The binder, a 117-residue nanobody, covers a patch of helices and loops on a putative 5-formyltetrahydrofolate cyclo-ligase from Actinomycetaceae. This surface includes the target's N-terminus, a helical tryptophan and several acidic side chains. All structures and effects on binding are computed from predictions of the interface, and none is measured.

Target sequence: MVRSFDEAWARLGGPRLPALFLPLPTEPDLTWVVEAVPECLLPVVTIAGVPIEDPEWGLHRAGEALAAPSQWRPTDGSNPRRLAGPEGIARADVVVVPALAVDESGTRLGQGGGWYDRTLPHRRDGVPVLACVFDDEVREAGTLPREAHDVRVDGVITPSTFRLFDPV

Starting binder sequence: EVQLVESGGGLVQPGRSLTLSCAASGFTLSGLVAGWYRQAPGKQRELVAAIEDTVAIYADSVKGRFTISRDNAKNSIYLQMNSLRPEDTALYYCAAKDMNKRTGPYWGQGTQVTVSS

Modelled complex:
Amino acid sequence: MVRSFDEAWARLGGPRLPALFLPLPTEPDLTWVVEAVPECLLPVVTIAGVPIEDPEWGLHRAGEALAAPSQWRPTDGSNPRRLAGPEGIARADVVVVPALAVDESGTRLGQGGGWYDRTLPHRRDGVPVLACVFDDEVREAGTLPREAHDVRVDGVITPSTFRLFDPV
Amino acid sequence: EVQLVESGGGLVQPGRSLTLSCAASGFTLSGLVAGWYRQAPGKQRELVAAIEDTVAIYADSVKGRFTISRDNAKNSIYLQMNSLRPEDTALYYCAAKDMNKRTGPYWGQGTQVTVSS
């Protein structure tokens, strides 16, 4: 992951504020990137321990504790740097999203709920969306089912590589 | 048996240098992400530096002062810590992970670094 993210950053011109995530145990572990970047946006899924329905984002700065390298770390909106609403993603200059699988046409298979599909339309024009998946979770173009409302990804970051897909 | 063993910690005056070592046994570090974390009393553990192949990343607080390196022949990583400050005082842990597997990371037991006059 360290090498493939370094390649991505070089190719993308050194993003200043990435939108990242804290991985589930079944997802590639990018916590090293979250801990190393000066700032990033992370999903906010609870406020004061209570689940929220709409996507929200929180600003994370390097040196703020991720107390242990844990695969499960819920983000909570009690942090004073919470950005209310799905529009907080508009500050990002790259968006890295989890997926169960992605194909080379930019279709991603999510776990459901449409969390990212509800916030991604608020990103600035031209901001790339990258799926972060394991190498064996990248499929040939057109092999994953696509719904009309699904937001496509522009490329992929895996433990071994970074690629931008061809424009559709 | 799989182990990561840190060494090289100690008491040092501000502005001085230390080198930490971490030796892996029972598995090969080559091809893994390996790095250093630290935990000060009453604080959460934080990343210091990590290396994958020839690519290194650093926490902003140590950038320009600390250098991570790897010696595949010795199955080890190192942390060169220059211009040490009192805020660098912490228990330093070595960690390694195969990013292609859902298991890990592996942790060492830690080595103490104390920066005090």

Numbering is sequential along each chain and follows no antibody scheme. Initially, binder Val33, Tyr37, Leu47, Ala50, Ile57 and Met99 surround target Trp32. Binder Glu52 hydrogen-bonds to the backbone of target Met1, Val2 and Arg3, while binder Arg102 lies against target Phe134 and forms a salt bridge with target Glu137.

The first candidate, p.Ala50Glu/p.Arg102Asn, has an unfavorable predicted effect on binding. It puts a charge where CDR2 Ala50 meets target Trp32 and removes the CDR3 charge that pairs with target Glu137. The variant cannot be placed reliably on the target, and either mutation could be responsible.

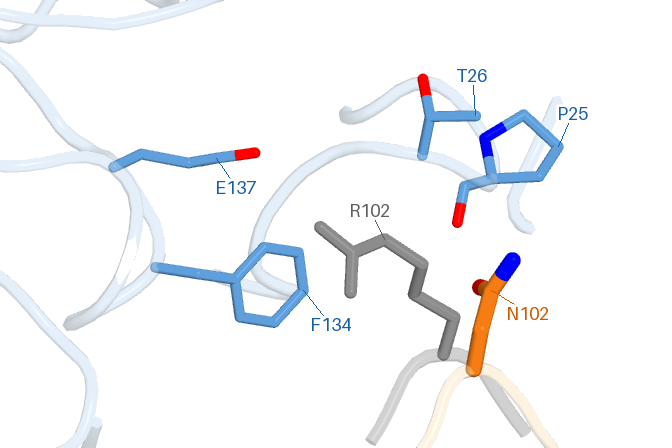
Binder p.Arg102Asn is overlaid on the earlier pose, with the old side chain gray, the new one orange and target Pro25, Thr26, Phe134 and Glu137 blue. These views use one predicted model apiece and draw its polar contacts as dashes; the discussion ignores those that don't recur across predictions.

With p.Ala34Leu, the binder is predicted to grip the target less well than the starting design. Ala34 in CDR1 only grazes target Trp32, and the leucine variant has no dependable binding geometry. So marginal a contact does not explain the loss, although a larger side chain might disturb the nanobody's own packing.

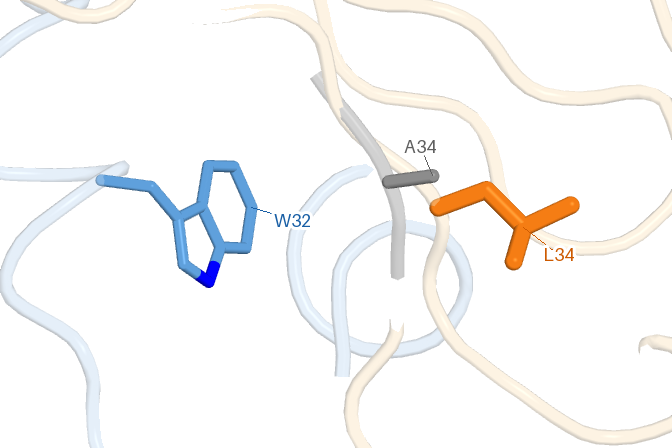
Binder p.Ala34Leu is shown with target Trp32.

The p.Arg102Lys variant, set against the starting design, is a weaker binder in the prediction, and its placement is uncertain. Lysine keeps the positive charge but lacks the flat guanidinium group. This suggests that arginine's shape and reach matter for resting on target Phe134 while pairing with target Glu137.

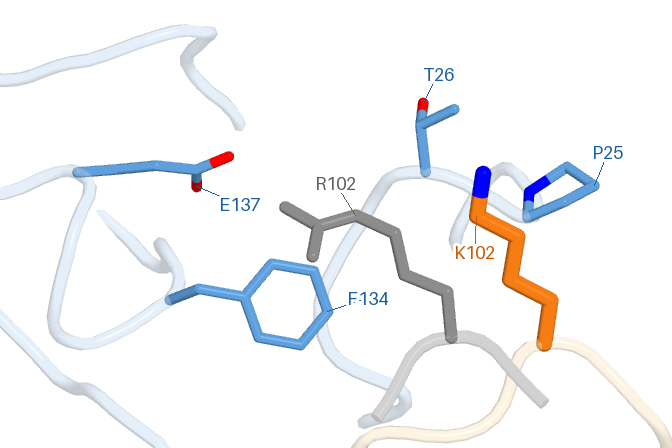
Binder p.Arg102Lys is shown with target Pro25, Thr26, Phe134 and Glu137.

For p.Ala50Asn, the computed effect on binding is unfavorable. A polar amide replaces the methyl group that touches target Trp32, and no clear bound arrangement emerges. Burying an amide beside the indole ring probably costs hydrogen bonds to water that the interface does not replace.

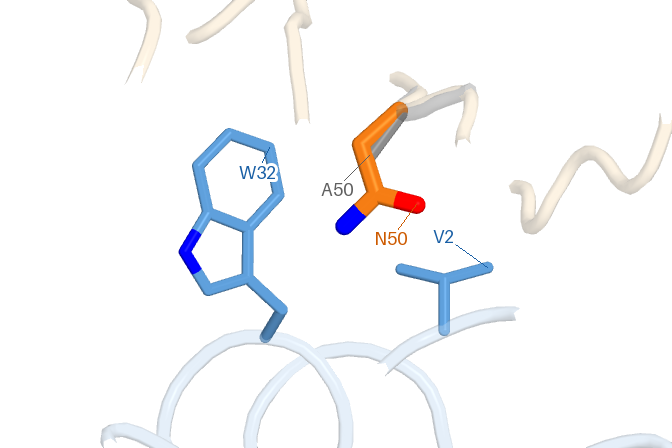
Binder p.Ala50Asn is overlaid on the earlier pose beside target Val2 and Trp32.

With p.Val55Phe, the modelled grip on the target weakens. Val55 in CDR2 fits against Val2, Arg3 and Asp6 of the target's N-terminal helix. The phenylalanine variant has no well-defined position, possibly because the ring needs more room than this helix face allows.

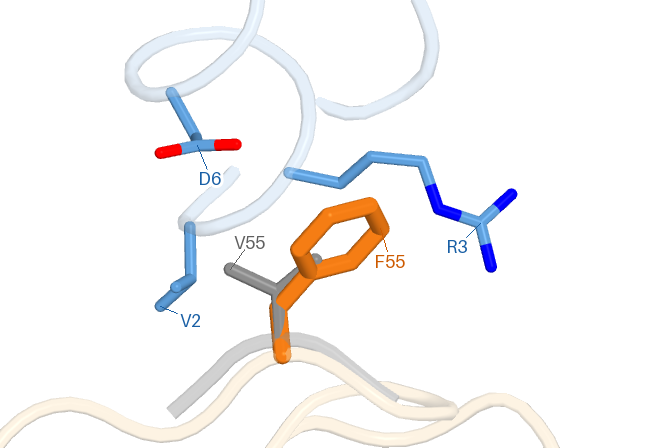
Binder p.Val55Phe is shown with target Val2, Arg3 and Asp6.

The p.Val55Met/p.Pro105Leu variant is expected to bind more weakly than the starting design. A longer, flexible side chain replaces the compact valine at the same target helix, and CDR3 loses a proline that makes no persistent target contact. The new contacts cannot be assigned, and either crowding or an altered loop could account for the result.

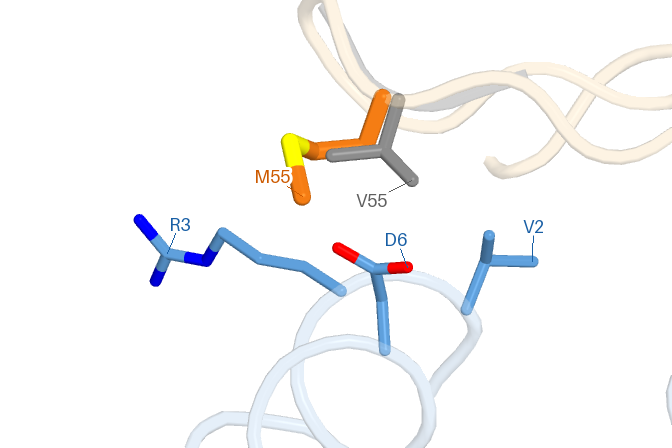
Binder p.Val55Met is shown with target Val2, Arg3 and Asp6.

Evaluation of p.Arg102Gln gives an unfavorable prediction for binding. Glutamine can form hydrogen bonds but cannot reproduce the salt bridge to target Glu137, and the variant is not positioned with confidence. Together with the lysine result, this suggests that the site needs both the charge and the geometry of arginine.

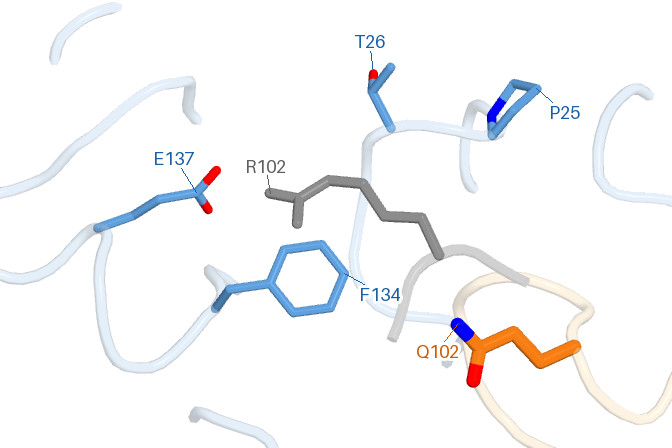
Binder p.Arg102Gln is overlaid on the earlier pose beside target Pro25, Thr26, Phe134 and Glu137.

With p.Ile57Val/p.Lys97Arg, the binder is predicted to hold the target less well. The mutations shorten CDR2 Ile57, which touches target Val2, Trp32 and Ala36, and enlarge CDR3 Lys97, which touches target Asp29. Lost nonpolar packing and a poorly fitting arginine are both plausible, but the modelled complex is too uncertain to distinguish them. The starting design remains the best design so far.

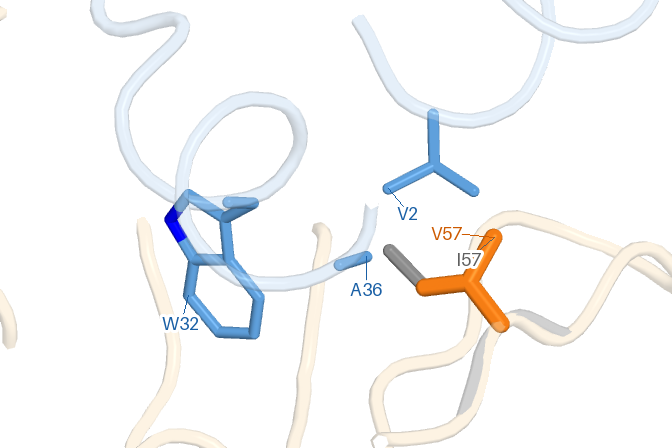
Binder p.Ile57Val is overlaid on the earlier pose beside target Val2, Trp32 and Ala36.

The p.Asn100Ser/p.Gly104Pro variant, set against the starting design, is a far stronger predicted binder. In CDR3, Asn100 rests on target Pro159, whereas Ser100 only brushes target Phe134 and Pro159, and binder Met99 loses its contact with that proline. Binder position 104 has no lasting target contact before or after, so the contacts do not explain the gain. Proline may stiffen the loop in a useful shape, but neither mutation is tested alone. Both are carried forward.

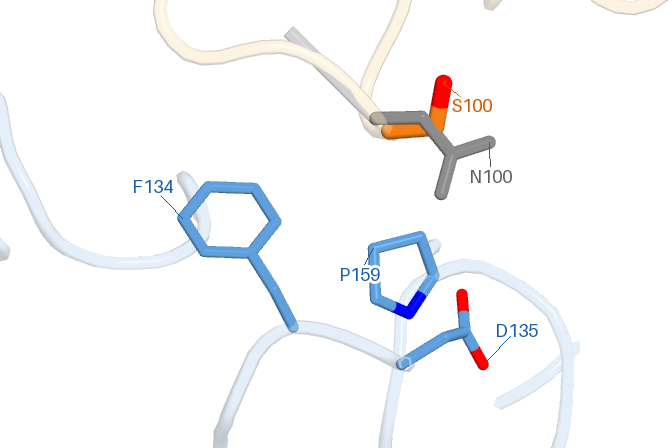
Binder p.Asn100Ser is shown with target Phe134, Asp135 and Pro159.

For p.Val33Pro, made on this new background, the computed effect on binding is strongly unfavorable. Val33 in CDR1 lies against target Val2, and the proline variant finds no reliable placement. Proline removes a backbone hydrogen-bond donor and restricts the chain, so the damage may extend beyond the side-chain contact.

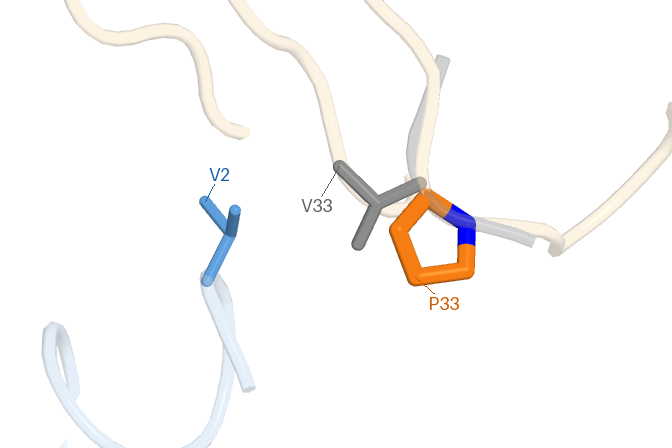
Binder p.Val33Pro is overlaid on the earlier pose beside target Val2.

With p.Ser30Glu/p.Tyr58Phe, the binder is predicted to grip the target better. CDR1 position 30 makes no consistent target contact as serine or glutamate, and the ring at CDR2 position 58 only skims target Ala36 with or without its hydroxyl. The contacts offer no explanation, and the two effects cannot be separated. Both mutations join the best design so far.

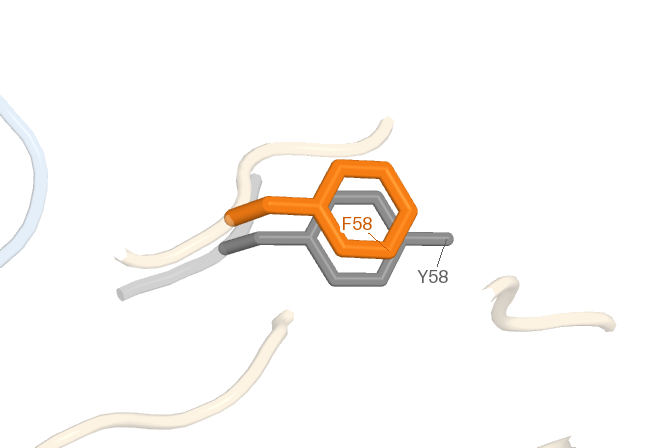
Binder p.Tyr58Phe is shown, with no target residue near enough to draw.

The p.Glu52Tyr/p.Met99Ala variant is modelled as a far weaker binder than the best design so far. CDR2 loses the carboxylate that accepts hydrogen bonds from the backbone of target Met1, Val2 and Arg3, and CDR3 loses the methionine that lies against target Met1 and Trp32. No trustworthy complex results. A carboxylate suits the exposed backbone amides at the start of a helix, so its loss is a likely cause, although the alanine may contribute.

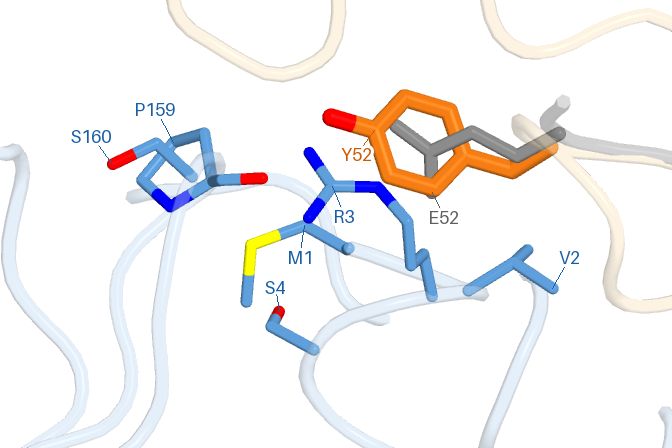
Binder p.Glu52Tyr is overlaid on the earlier pose beside target residues including Met1, Val2 and Arg3.

The predicted effect of p.Lys101Ser on binding is unfavorable. Both side chains at this CDR3 position make only glancing contact with target Phe134. Elsewhere, binder Arg102 gains a salt bridge to target Asp136, while binder Tyr37 loses its packing against target Glu35. That loss, or the reduced positive charge near an acidic surface, may outweigh the new pairing.

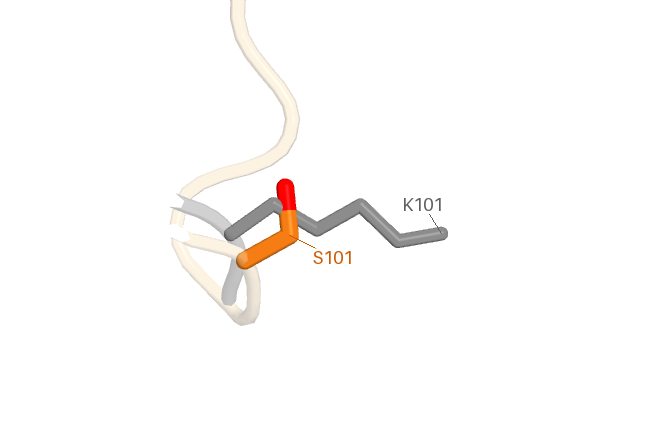
Binder p.Lys101Ser is shown, with no target residue within drawing range.

With p.Met99Gln/p.Thr103Asp, the expected grip on the target is about the same. In CDR3, Gln99 keeps the methionine's contact with target Met1 but not with target Trp32, and position 103 remains without a stable target contact. Binder Asp60 also loses contact with target Pro38. These contacts appear dispensable unless the mutations offset each other, and neither mutation is kept.

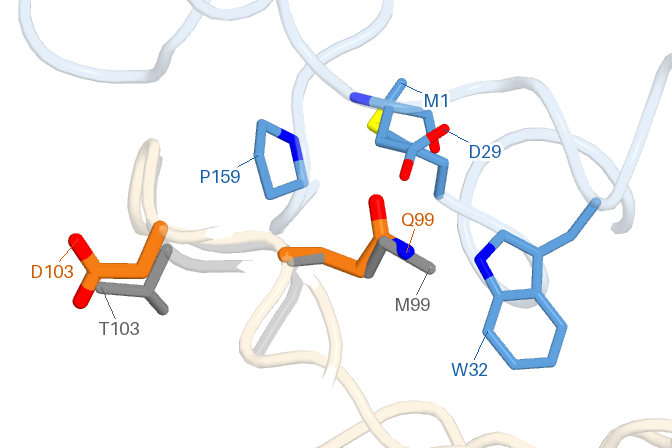
Binder p.Met99Gln/p.Thr103Asp is shown with target Met1, Asp29, Trp32 and Pro159.

The p.Ile57Leu/p.Met99Glu variant, set against the best design so far, is predicted to be an equivalent binder. Binder Leu57 preserves the isoleucine's contacts with target Val2 and Ala36. Binder Glu99 gives up target Trp32, touches target Met1 and Pro159, and hydrogen-bonds to the Met1 backbone, a bond that binder Glu52 loses. Binder Arg102 gains a salt bridge to target Asp136, while binder Val33 loses its packing against target Val2. Gains and losses may cancel, and the pair is not carried forward.

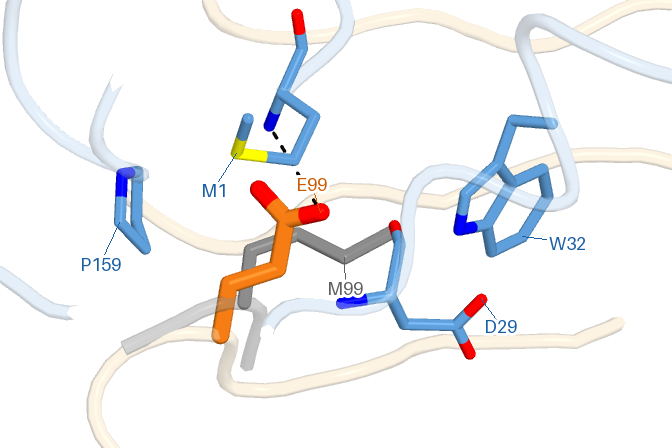
Binder p.Met99Glu is shown with target Met1, Asp29, Trp32 and Pro159.

For p.Ala50Leu, the computed effect on binding is strongly favorable. Ala50 in CDR2 reaches only target Trp32, whereas Leu50 spans target Trp32 and Val2. The gain comes even though binder Val33 and Tyr37 no longer pack against that tryptophan and Tyr37 loses its hydrogen bond to target Glu35. Leucine probably fills a nonpolar space that alanine leaves open, which also fits the poorer predictions for the similarly sized asparagine and for the pair containing glutamate. The mutation is kept.

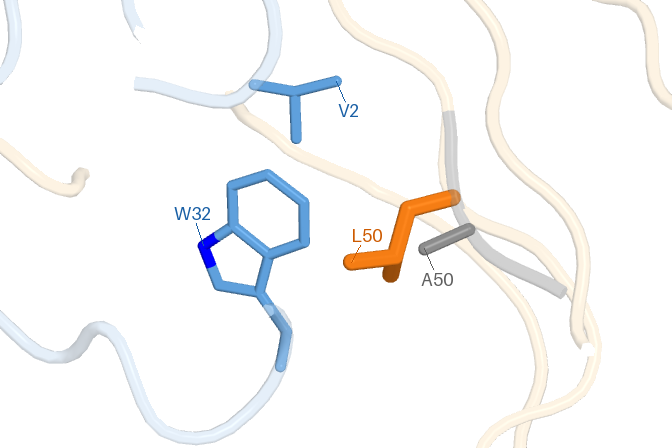
Binder p.Ala50Leu is shown with target Val2 and Trp32.

The best design overall is p.Ser30Glu/p.Ala50Leu/p.Tyr58Phe/p.Asn100Ser/p.Gly104Pro. Its interface is modelled with confidence, and it is predicted to bind far better than the starting design.

Final binder sequence: EVQLVESGGGLVQPGRSLTLSCAASGFTLEGLVAGWYRQAPGKQRELVALIEDTVAIFADSVKGRFTISRDNAKNSIYLQMNSLRPEDTALYYCAAKDMSKRTPPYWGQGTQVTVSS

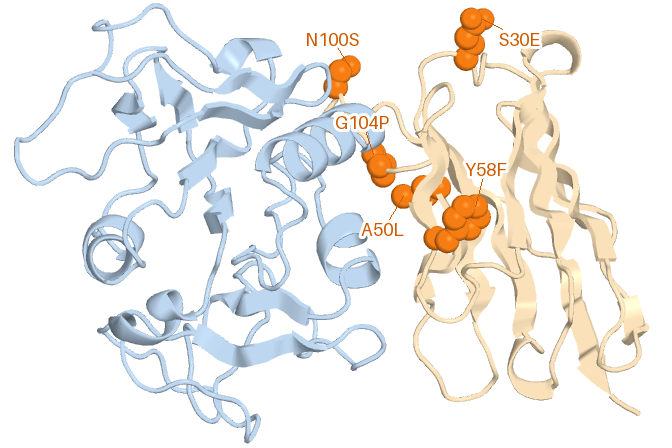
The final complex is shown with the target pale blue, the binder pale orange and the side chains that differ from the start as orange spheres.

Against this target, the predictions favor a nonpolar center over target Val2 and Trp32, built from leucine at binder position 50 with Val33 and Ile57 alongside. Around it, they favor binder Glu52 at the target's N-terminal backbone, a compact binder Val55 against the adjoining helix, and binder Arg102, which meets target Phe134, Glu137 and the Thr26 backbone. Binder Leu47 on target Glu35 and Ala36, binder Asp53 paired with target Arg3, and binder Lys97 on target Asp29 add contacts that are not tested individually. The pairs p.Asn100Ser/p.Gly104Pro and p.Ser30Glu/p.Tyr58Phe are favored despite little direct contact, and binder position 99 tolerates glutamine or glutamate in the combinations tried. In the binder, the predictions argue against polar residues at 50, larger residues at 34 or 55, proline at 33, serine at 101 and replacement of Arg102 or, less certainly, Glu52.